A minibinder against a Planctomycetales glucosamine-phosphate N-acetyltransferase

The target was a glucosamine-phosphate N-acetyltransferase from Planctomycetales, possibly a single domain of the full protein. The site was a largely helical patch on its surface.

Target sequence: MTVTPPPGLVVRLMDARDLQRGFLETLSALKPTELSHEAAVSVFQRRLRSKVHTYVALLENQVIGTASLMIEPKFLHGGSAVGHIEDVAVRQSEQHHGIGLALMKHLFEVCQQAGCYKVILDCAPDVAPFYEKLGFHQWALGYRVDLQIQPTA

Starting design, a 90-residue minibinder: MLKEQKEVLKYAAMLKVAFKKDKKLVGMIQEAADLFVESYDEQSEDKFDKGDDIHVEVMKEIYKSGNEKAIYAGLDMLNAGNALYMMMLQ

Backbone model:
């Protein structure tokens, strides 16, 4: 059965006003945040300048889903690119309504237009079926080391 | 002048009126606006970066004020500056 997103859903690049449209609340569906709005402006601008792109799904002028995308230009594969997806979050009350699907389809289109030969992400095992239905397959192991946060910015 | 450059100046003017008694803040608002506009005219990422750093500090003061209209004007100024940045990178 095909899940269809709600009518009127908009998927686009985040802009600064989205911080006043429930962005931090929606992001907290993924992991609680303790970020003030003024600190969030700083993070938003640092992401812009570092080419970490934030996409939002909006319904009735409220952010109900978000995903991050970084496009990595490669020396390999004839100078093509890789799309890196991070921080996919959908507001709990809106899960199962095709919001994640709409976000991911938009990101695939962006990646195709940017010349990406693949799109990669990491996910917890319990959400793997969602990504597998989108055409992802498990291809590598994820490895992580935790580092101490520097006290000065 | 581009529409986005005019928008930077428009929102900067609104903010300068809202905070007219704070001459330091008014100066910072004007400096950020000038840097955003000049960054596109000169195709200078360095000027965008400097304007951005100043405007982030401006936003801290605007949020402290609690003036909701000023918050939106500050975010709109930022959106216009960011649009200039994005066009410069194309």
């Amino acid at each position: 059965m095909t899940v269809t997103p709600p009518p009127g859903l908009v998927v686009r690049l985040m802009d600064a006003r989205d911080l006043q449209r429930g962005f931090l609340e929606t992001l907290s569906a993924l992991k609680p945040t303790e970020l003030s709005h003024e600190a969030a402006v700083s993070v938003f601008q640092r992401r812009l300048r570092s080419k970490v792109h934030t996409y939002v799904a909006l319904l009735e002028n409220q952010v109900i889903g978000t995903a991050s995308l970084m496009i990595e230009p490669k020396f390999l594969h004839g100078g093509s690119a890789v799309g890196h997806i991070e921080d996919v979050a959908v507001r709990q009350s809106e899960q199962h309504h095709g919001i994640g699907l709409a976000l991911m389809k938009h990101l695939f289109e962006v990646c195709q237009q940017a010349g990406c030969y693949k799109v990669i992400l990491d996910c917890a095992p319990d959400v793997a079926p969602f990504y597998e239905k989108l055409g992802f397959h498990q291809w590598a192991l994820g490895y992580r080391v935790d580092l101490q946060i520097q006290p000065t910015a | 002048m581009l529409k986005e450059q005019k928008e930077v100046l428009k929102y900067a003017a609104m903010l300068k009126v809202a905070f007219k008694k704070d001459k330091k803040l008014v100066g910072m608002i004007q400096e950020a606006a000038d840097l955003f506009v000049e960054s596109y005219d000169e195709q200078s990422e360095d000027k965008f970066d400097k304007g951005d750093d100043i405007h982030v500090e401006v936003m801290k003061e605007i949020y402290k004020s609690g003036n909701e209209k000023a918050i939106y004007a500050g975010l709109d100024m930022l959106n216009a500056g960011n649009a200039l940045y994005m066009m410069m990178l194309q």

All structures and outcomes here came from a computational model, so they are plausible predictions that no measurement has confirmed.

One part of the target's site comprised Ala16, Arg17 and Gln20 in a helix, together with the nearby strand residue Leu13 and loop residue Asp15. The other ran along a second helix, through His37, Glu38, Val41, Ser42, Phe44, Gln45, Leu48 and Arg49, to the loop residue Lys51. The binder lay against this surface with its third and fourth helices. Each candidate carried one replacement and was compared with the baseline, the best design up to that point.

1. The L78T replacement, in the binder's fourth helix, was predicted to weaken binding severely. Leu78 had rested against target Gln45, but with threonine the model could not place the binder reliably, leaving no new contacts to interpret. Threonine is shorter, more polar and less comfortable in a helix than leucine, so it may have given the interface less support. The starting design remained the baseline.

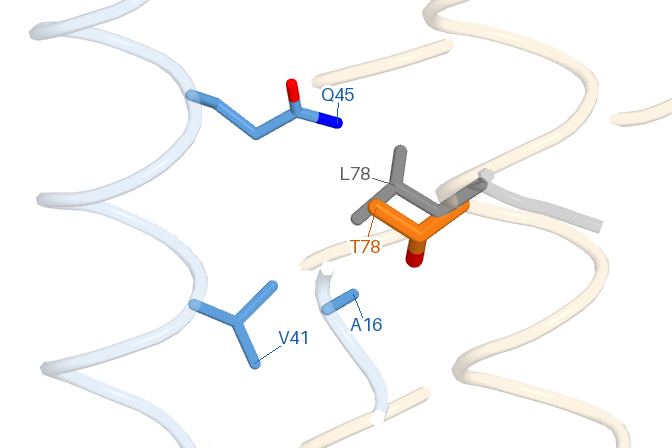
L78T is shown with target Ala16, Val41 and Gln45, with the old side chain in gray, the new one in orange and the target's residues in blue. The close-ups each come from a single predicted structure, whose polar contacts are dashed; the text counts only contacts that most of the models share.

2. With D52F, in the third helix, predicted affinity fell steeply. Asp52 had lain against target Gln45, hydrogen-bonded to it and formed a salt bridge with target Arg49. The phenylalanine candidate yielded no trustworthy docked arrangement. A phenyl ring can make neither polar interaction, and its bulk was probably hard to accommodate beside these two side chains. Asp52 stayed for the next round.

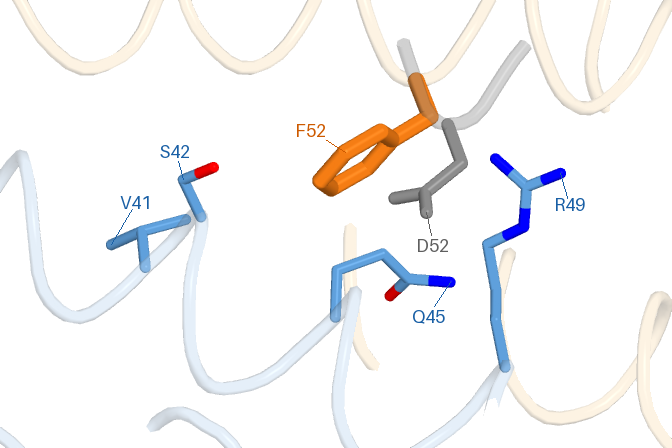
A close-up of D52F includes target Val41, Ser42, Gln45 and Arg49.

3. The L89Q candidate, altered near the end of the fourth helix, outperformed the baseline in silico. Leu89 had only grazed target Lys51, whereas glutamine formed a hydrogen bond with it. Elsewhere, binder Asp49 lost its close packing with target Arg49. An amide oxygen can accept a hydrogen bond from lysine, and a polar group plausibly suited this edge of the site better than a hydrocarbon with little to touch. L89Q was carried forward.

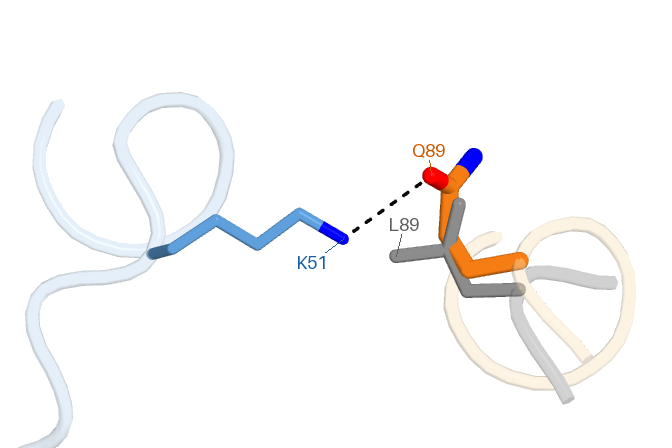
L89Q appears beside target Lys51.

4. For L78Q, predicted affinity was lower than that of the new baseline. Glutamine kept leucine's contact with target Gln45 and also reached target Ala16, while binder Asp49 settled back against target Arg49. The extra contacts therefore did not explain the outcome. Taken with the threonine result, it suggested that position 78 preferred a nonpolar side chain, perhaps because polar groups there were partly shielded from water without finding a partner. Leucine was retained.

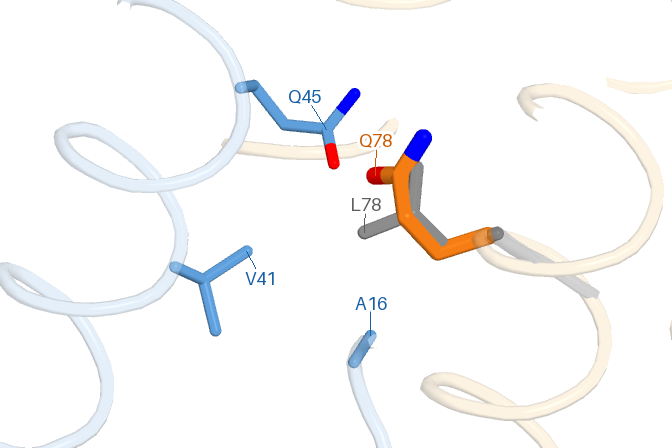
The L78Q replacement is drawn with target Ala16, Val41 and Gln45.

5. D52H underperformed by a wide margin in silico. Histidine still touched target Gln45, but aspartate's hydrogen bond to that residue was gone, as was the salt bridge with target Arg49. Although an imidazole can form hydrogen bonds, it made none to the target here. As with phenylalanine, a rigid ring seemed a poor fit for a position that had held a short polar group. The baseline did not change.

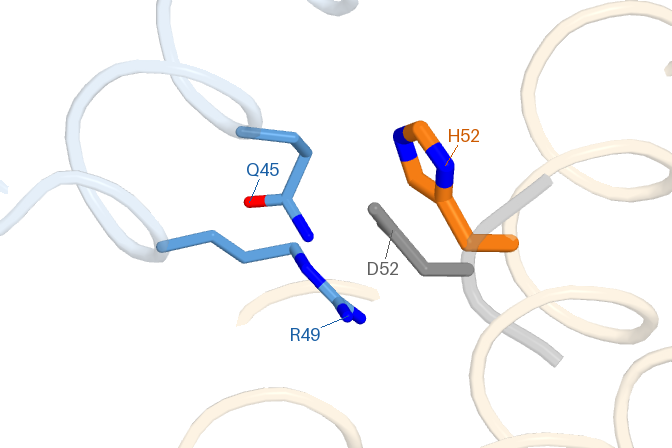
Target Gln45 and Arg49 accompany D52H in this view.

6. Predicted affinity rose with Y72D, toward the start of the fourth helix. Tyr72 had leaned on target Arg17 and Gln20. Aspartate gave up the Gln20 contact, stayed against Arg17 and added a salt bridge to it, so that this arginine had a second acidic partner alongside binder Asp76. Binder Asp49 also regained its packing with target Arg49. The gain could have come from the charge pairing, from removing a large ring at a polar part of the site, or from both. This candidate became the baseline.

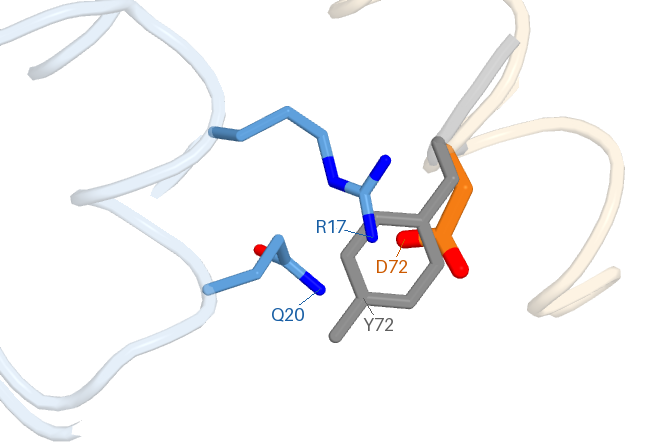
Y72D is shown next to target Arg17 and Gln20.

7. The D52S replacement was predicted to strengthen binding. Serine preserved the hydrogen bond to target Gln45, while giving up aspartate's packing against that residue and its salt bridge with target Arg49. Two nonpolar contacts appeared elsewhere, binder Phe48 with target Leu48 and binder Met59 with target Val41. The smaller side chain may have let the third helix sit more snugly. Across the four residues seen at position 52, the favored ones were compact and hydrogen-bonded to Gln45, and the salt bridge was evidently dispensable. D52S joined L89Q and Y72D in the baseline.

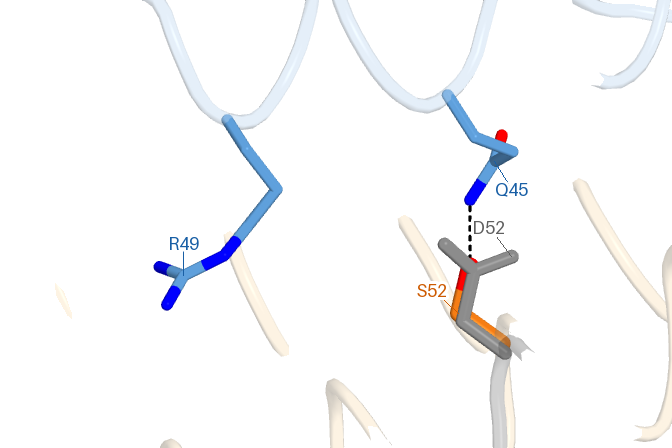
This close-up places D52S with target Gln45 and Arg49.

8. N82Q, in the fourth helix, was far inferior by the score. Asn82 had hydrogen-bonded to target Gln45 and touched target Leu48. Glutamine kept the Leu48 contact and reached target Phe44, but lost the hydrogen bond. Binder Leu78 picked up contacts with target Ala16 and Phe44, while binder Met59 came away from target Val41. One extra methylene apparently carried the amide out of register with Gln45, and the additional packing did not compensate. Asn82 was kept.

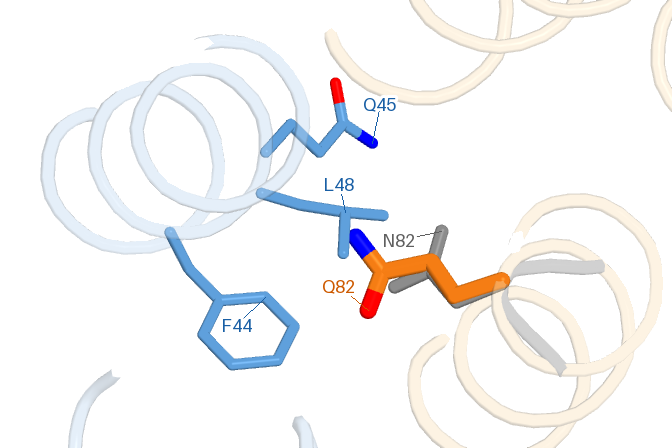
N82Q is drawn with target Phe44, Gln45 and Leu48.

9. The L75F candidate, also changed in the fourth helix, underperformed in silico. Leu75 had nestled against target Ala16, Arg17 and Gln20. Phenylalanine touched all of these and extended to target Leu19 and Val41, and binder Leu78 gained contact with Ala16. However, packing was lost between binder Met59 and target Val41, binder Lys60 and target Glu38, and binder Asp76 and target Arg17. The larger ring appeared to make its own contacts at its neighbors' expense, perhaps by wedging the surfaces apart. It was not adopted.

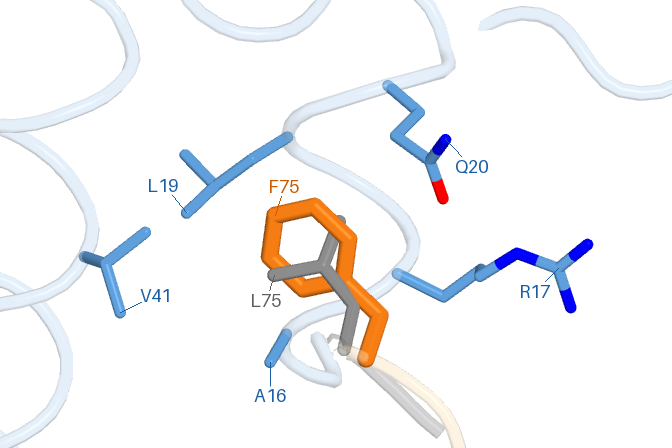
L75F is shown among target Ala16, Arg17, Leu19, Gln20 and Val41.

10. D72Q left predicted affinity essentially unchanged. Where aspartate had packed and paired with target Arg17, glutamine only brushed Arg17 and target Gln20. Binder Asp76 lost its own salt bridge to Arg17 as well. Binder Asn79 moved toward Arg17, giving up its packing and backbone hydrogen bond with target Ala16, which binder Leu78 now touched. The contacts did not explain why these losses cost so little. The result did suggest that the earlier gain at position 72 owed more to removing tyrosine than to adding a charge. Asp72 stayed in the baseline.

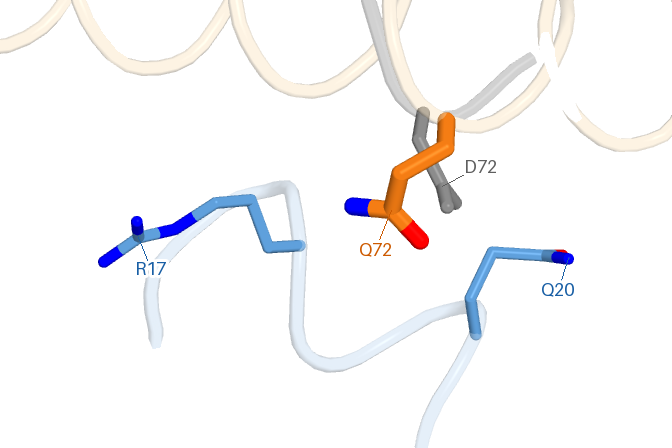
The view of D72Q includes target Arg17 and Gln20.

11. With N82L, predicted affinity was much lower. Leucine touched target Phe44, Gln45, Leu48 and Arg49, a broader footprint than asparagine's, but could not hydrogen-bond to Gln45. Binder Phe48 and Tyr85 both lost contact with target Leu48, and binder Met59 with target Val41. Despite its hydrophobic neighbors, position 82 seemed to need its polar link, and the bulkier leucine probably disturbed the surrounding fit too. The replacement was discarded.

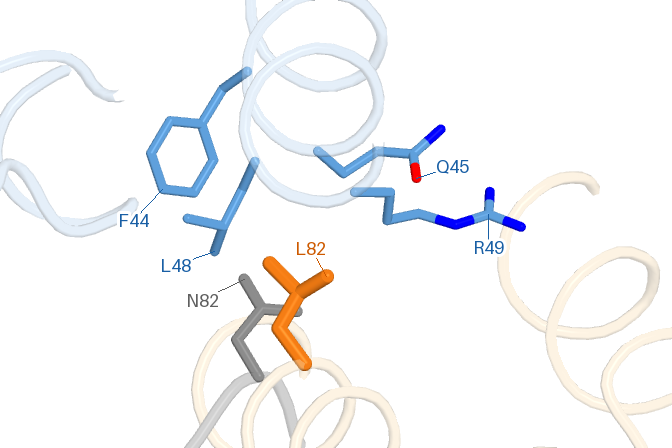
N82L appears with target Phe44, Gln45, Leu48 and Arg49.

12. L75Q was predicted to weaken binding greatly. Leucine had contacted target Ala16, Arg17 and Gln20, but the glutamine candidate could not be docked with any certainty. Two of those neighbors are polar, yet their side chains also offer aliphatic stems, which leucine may have been covering along with the alanine methyl group. Together with L75F, this pointed to a need for a hydrophobic residue of moderate size. The baseline kept Leu75.

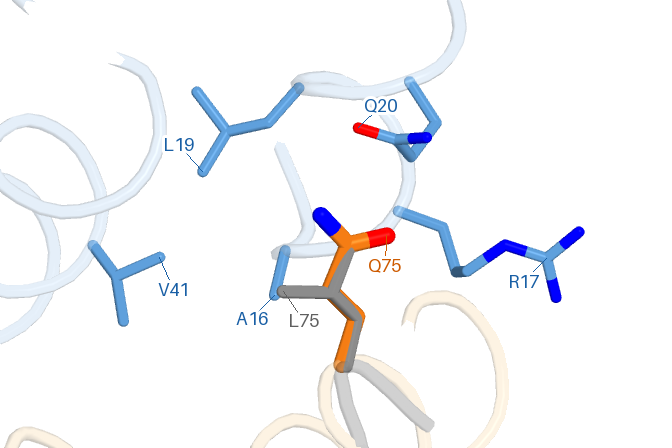
The L75Q variant is laid onto the earlier design's pose, with target Ala16, Arg17, Leu19, Gln20 and Val41 drawn.

13. The N79Q candidate, with a longer amide in the fourth helix, was about level with the baseline by the score. Asn79 had lain against target Asp15 and Ala16, hydrogen-bonding to Asp15 and to the backbone of Ala16. Glutamine retained the backbone bond and the Asp15 packing, but lost the other two interactions. Lengthening the amide was thus tolerated here, unlike at position 82, possibly because it still found a hydrogen-bond partner. With no advantage from the change, Asn79 remained.

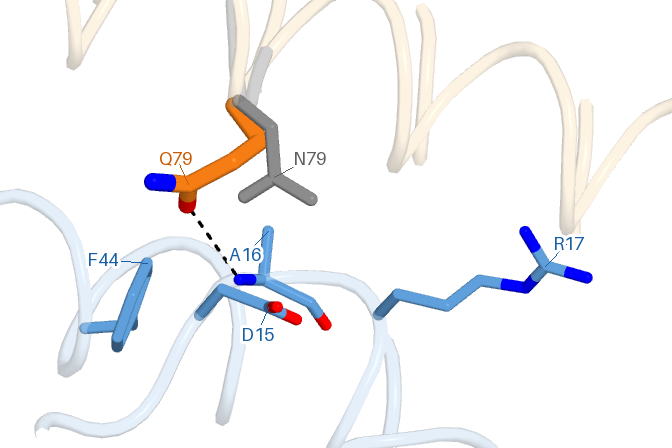
N79Q is shown with target Asp15, Ala16, Arg17 and Phe44.

14. Predicted affinity fell with N82A. Alanine lost asparagine's hydrogen bond to target Gln45 and made only glancing contact with target Leu48. New packing of binder Leu78 with target Ala16 and Phe44, and of binder Gln89 with target Lys51, did not make up the difference. All three replacements at position 82 had removed the same hydrogen bond, which made its loss the likeliest shared cause. The two larger residues fared worse than alanine, perhaps because they added crowding. Asparagine again stayed.

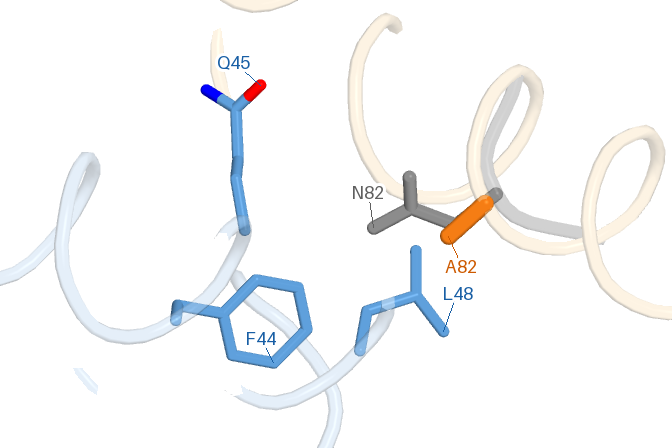
Target Phe44, Gln45 and Leu48 are drawn around N82A.

15. D49E, in the third helix, made no appreciable difference to predicted affinity. Asp49 had both packed against target Arg49 and formed a salt bridge with it. Glutamate kept only the packing, while binder Ser52 gained a hydrogen bond to the same arginine. One polar interaction may simply have substituted for another around this flexible side chain. The replacement was not carried forward.

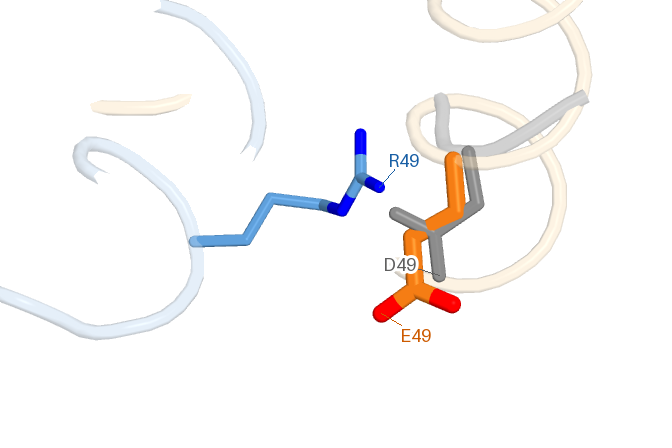
D49E is shown beside target Arg49.

The best design overall was the seventh candidate, which combined L89Q, Y72D and D52S. It was far superior to the starting design by the score, and its interface was modelled with confidence.

Final sequence: MLKEQKEVLKYAAMLKVAFKKDKKLVGMIQEAADLFVESYDEQSEDKFDKGSDIHVEVMKEIYKSGNEKAIDAGLDMLNAGNALYMMMQQ

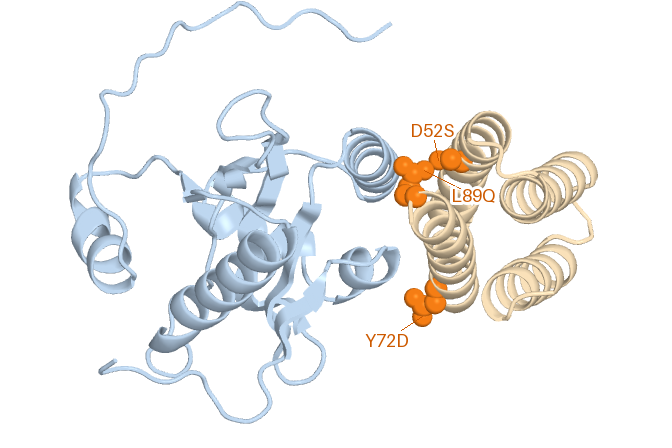
The whole final complex is shown with the target in pale blue, the binder in pale orange and the side chains that differ from the start as orange spheres.

The predictions favored a binder anchored by two leucines and two short polar residues. Binder position 75, against target Ala16, Arg17 and Gln20, did best with leucine, as did position 78, against target Gln45. That glutamine was best served by hydrogen bonds from binder Asn82 and from a small residue at position 52, preferably serine. Around this center, binder Phe48, Tyr85 and Met86 covered target Leu48, while binder Val56, Met59, Lys60 and Tyr63 lined the target helix from His37 to Gln45, although none of these positions was varied.

Toward the edges, the predictions favored polar side chains and allowed more latitude. Binder Asp72 and Asp76 paired with target Arg17, and binder Glu45 and Asp49 with target Arg49, but none of the salt bridges removed along the way proved essential. Aspartate or glutamine served at position 72, either amide at 79 and either acid at 49. Glutamine was preferred to leucine at 89, though its hydrogen bond to target Lys51 was absent from the final model and is an uncertain explanation. The choices to avoid were rings at 52, 72 and 75, polar residues at 75 and 78, and any residue at 82 that gave up the hydrogen bond to target Gln45, even when it touched more of the target.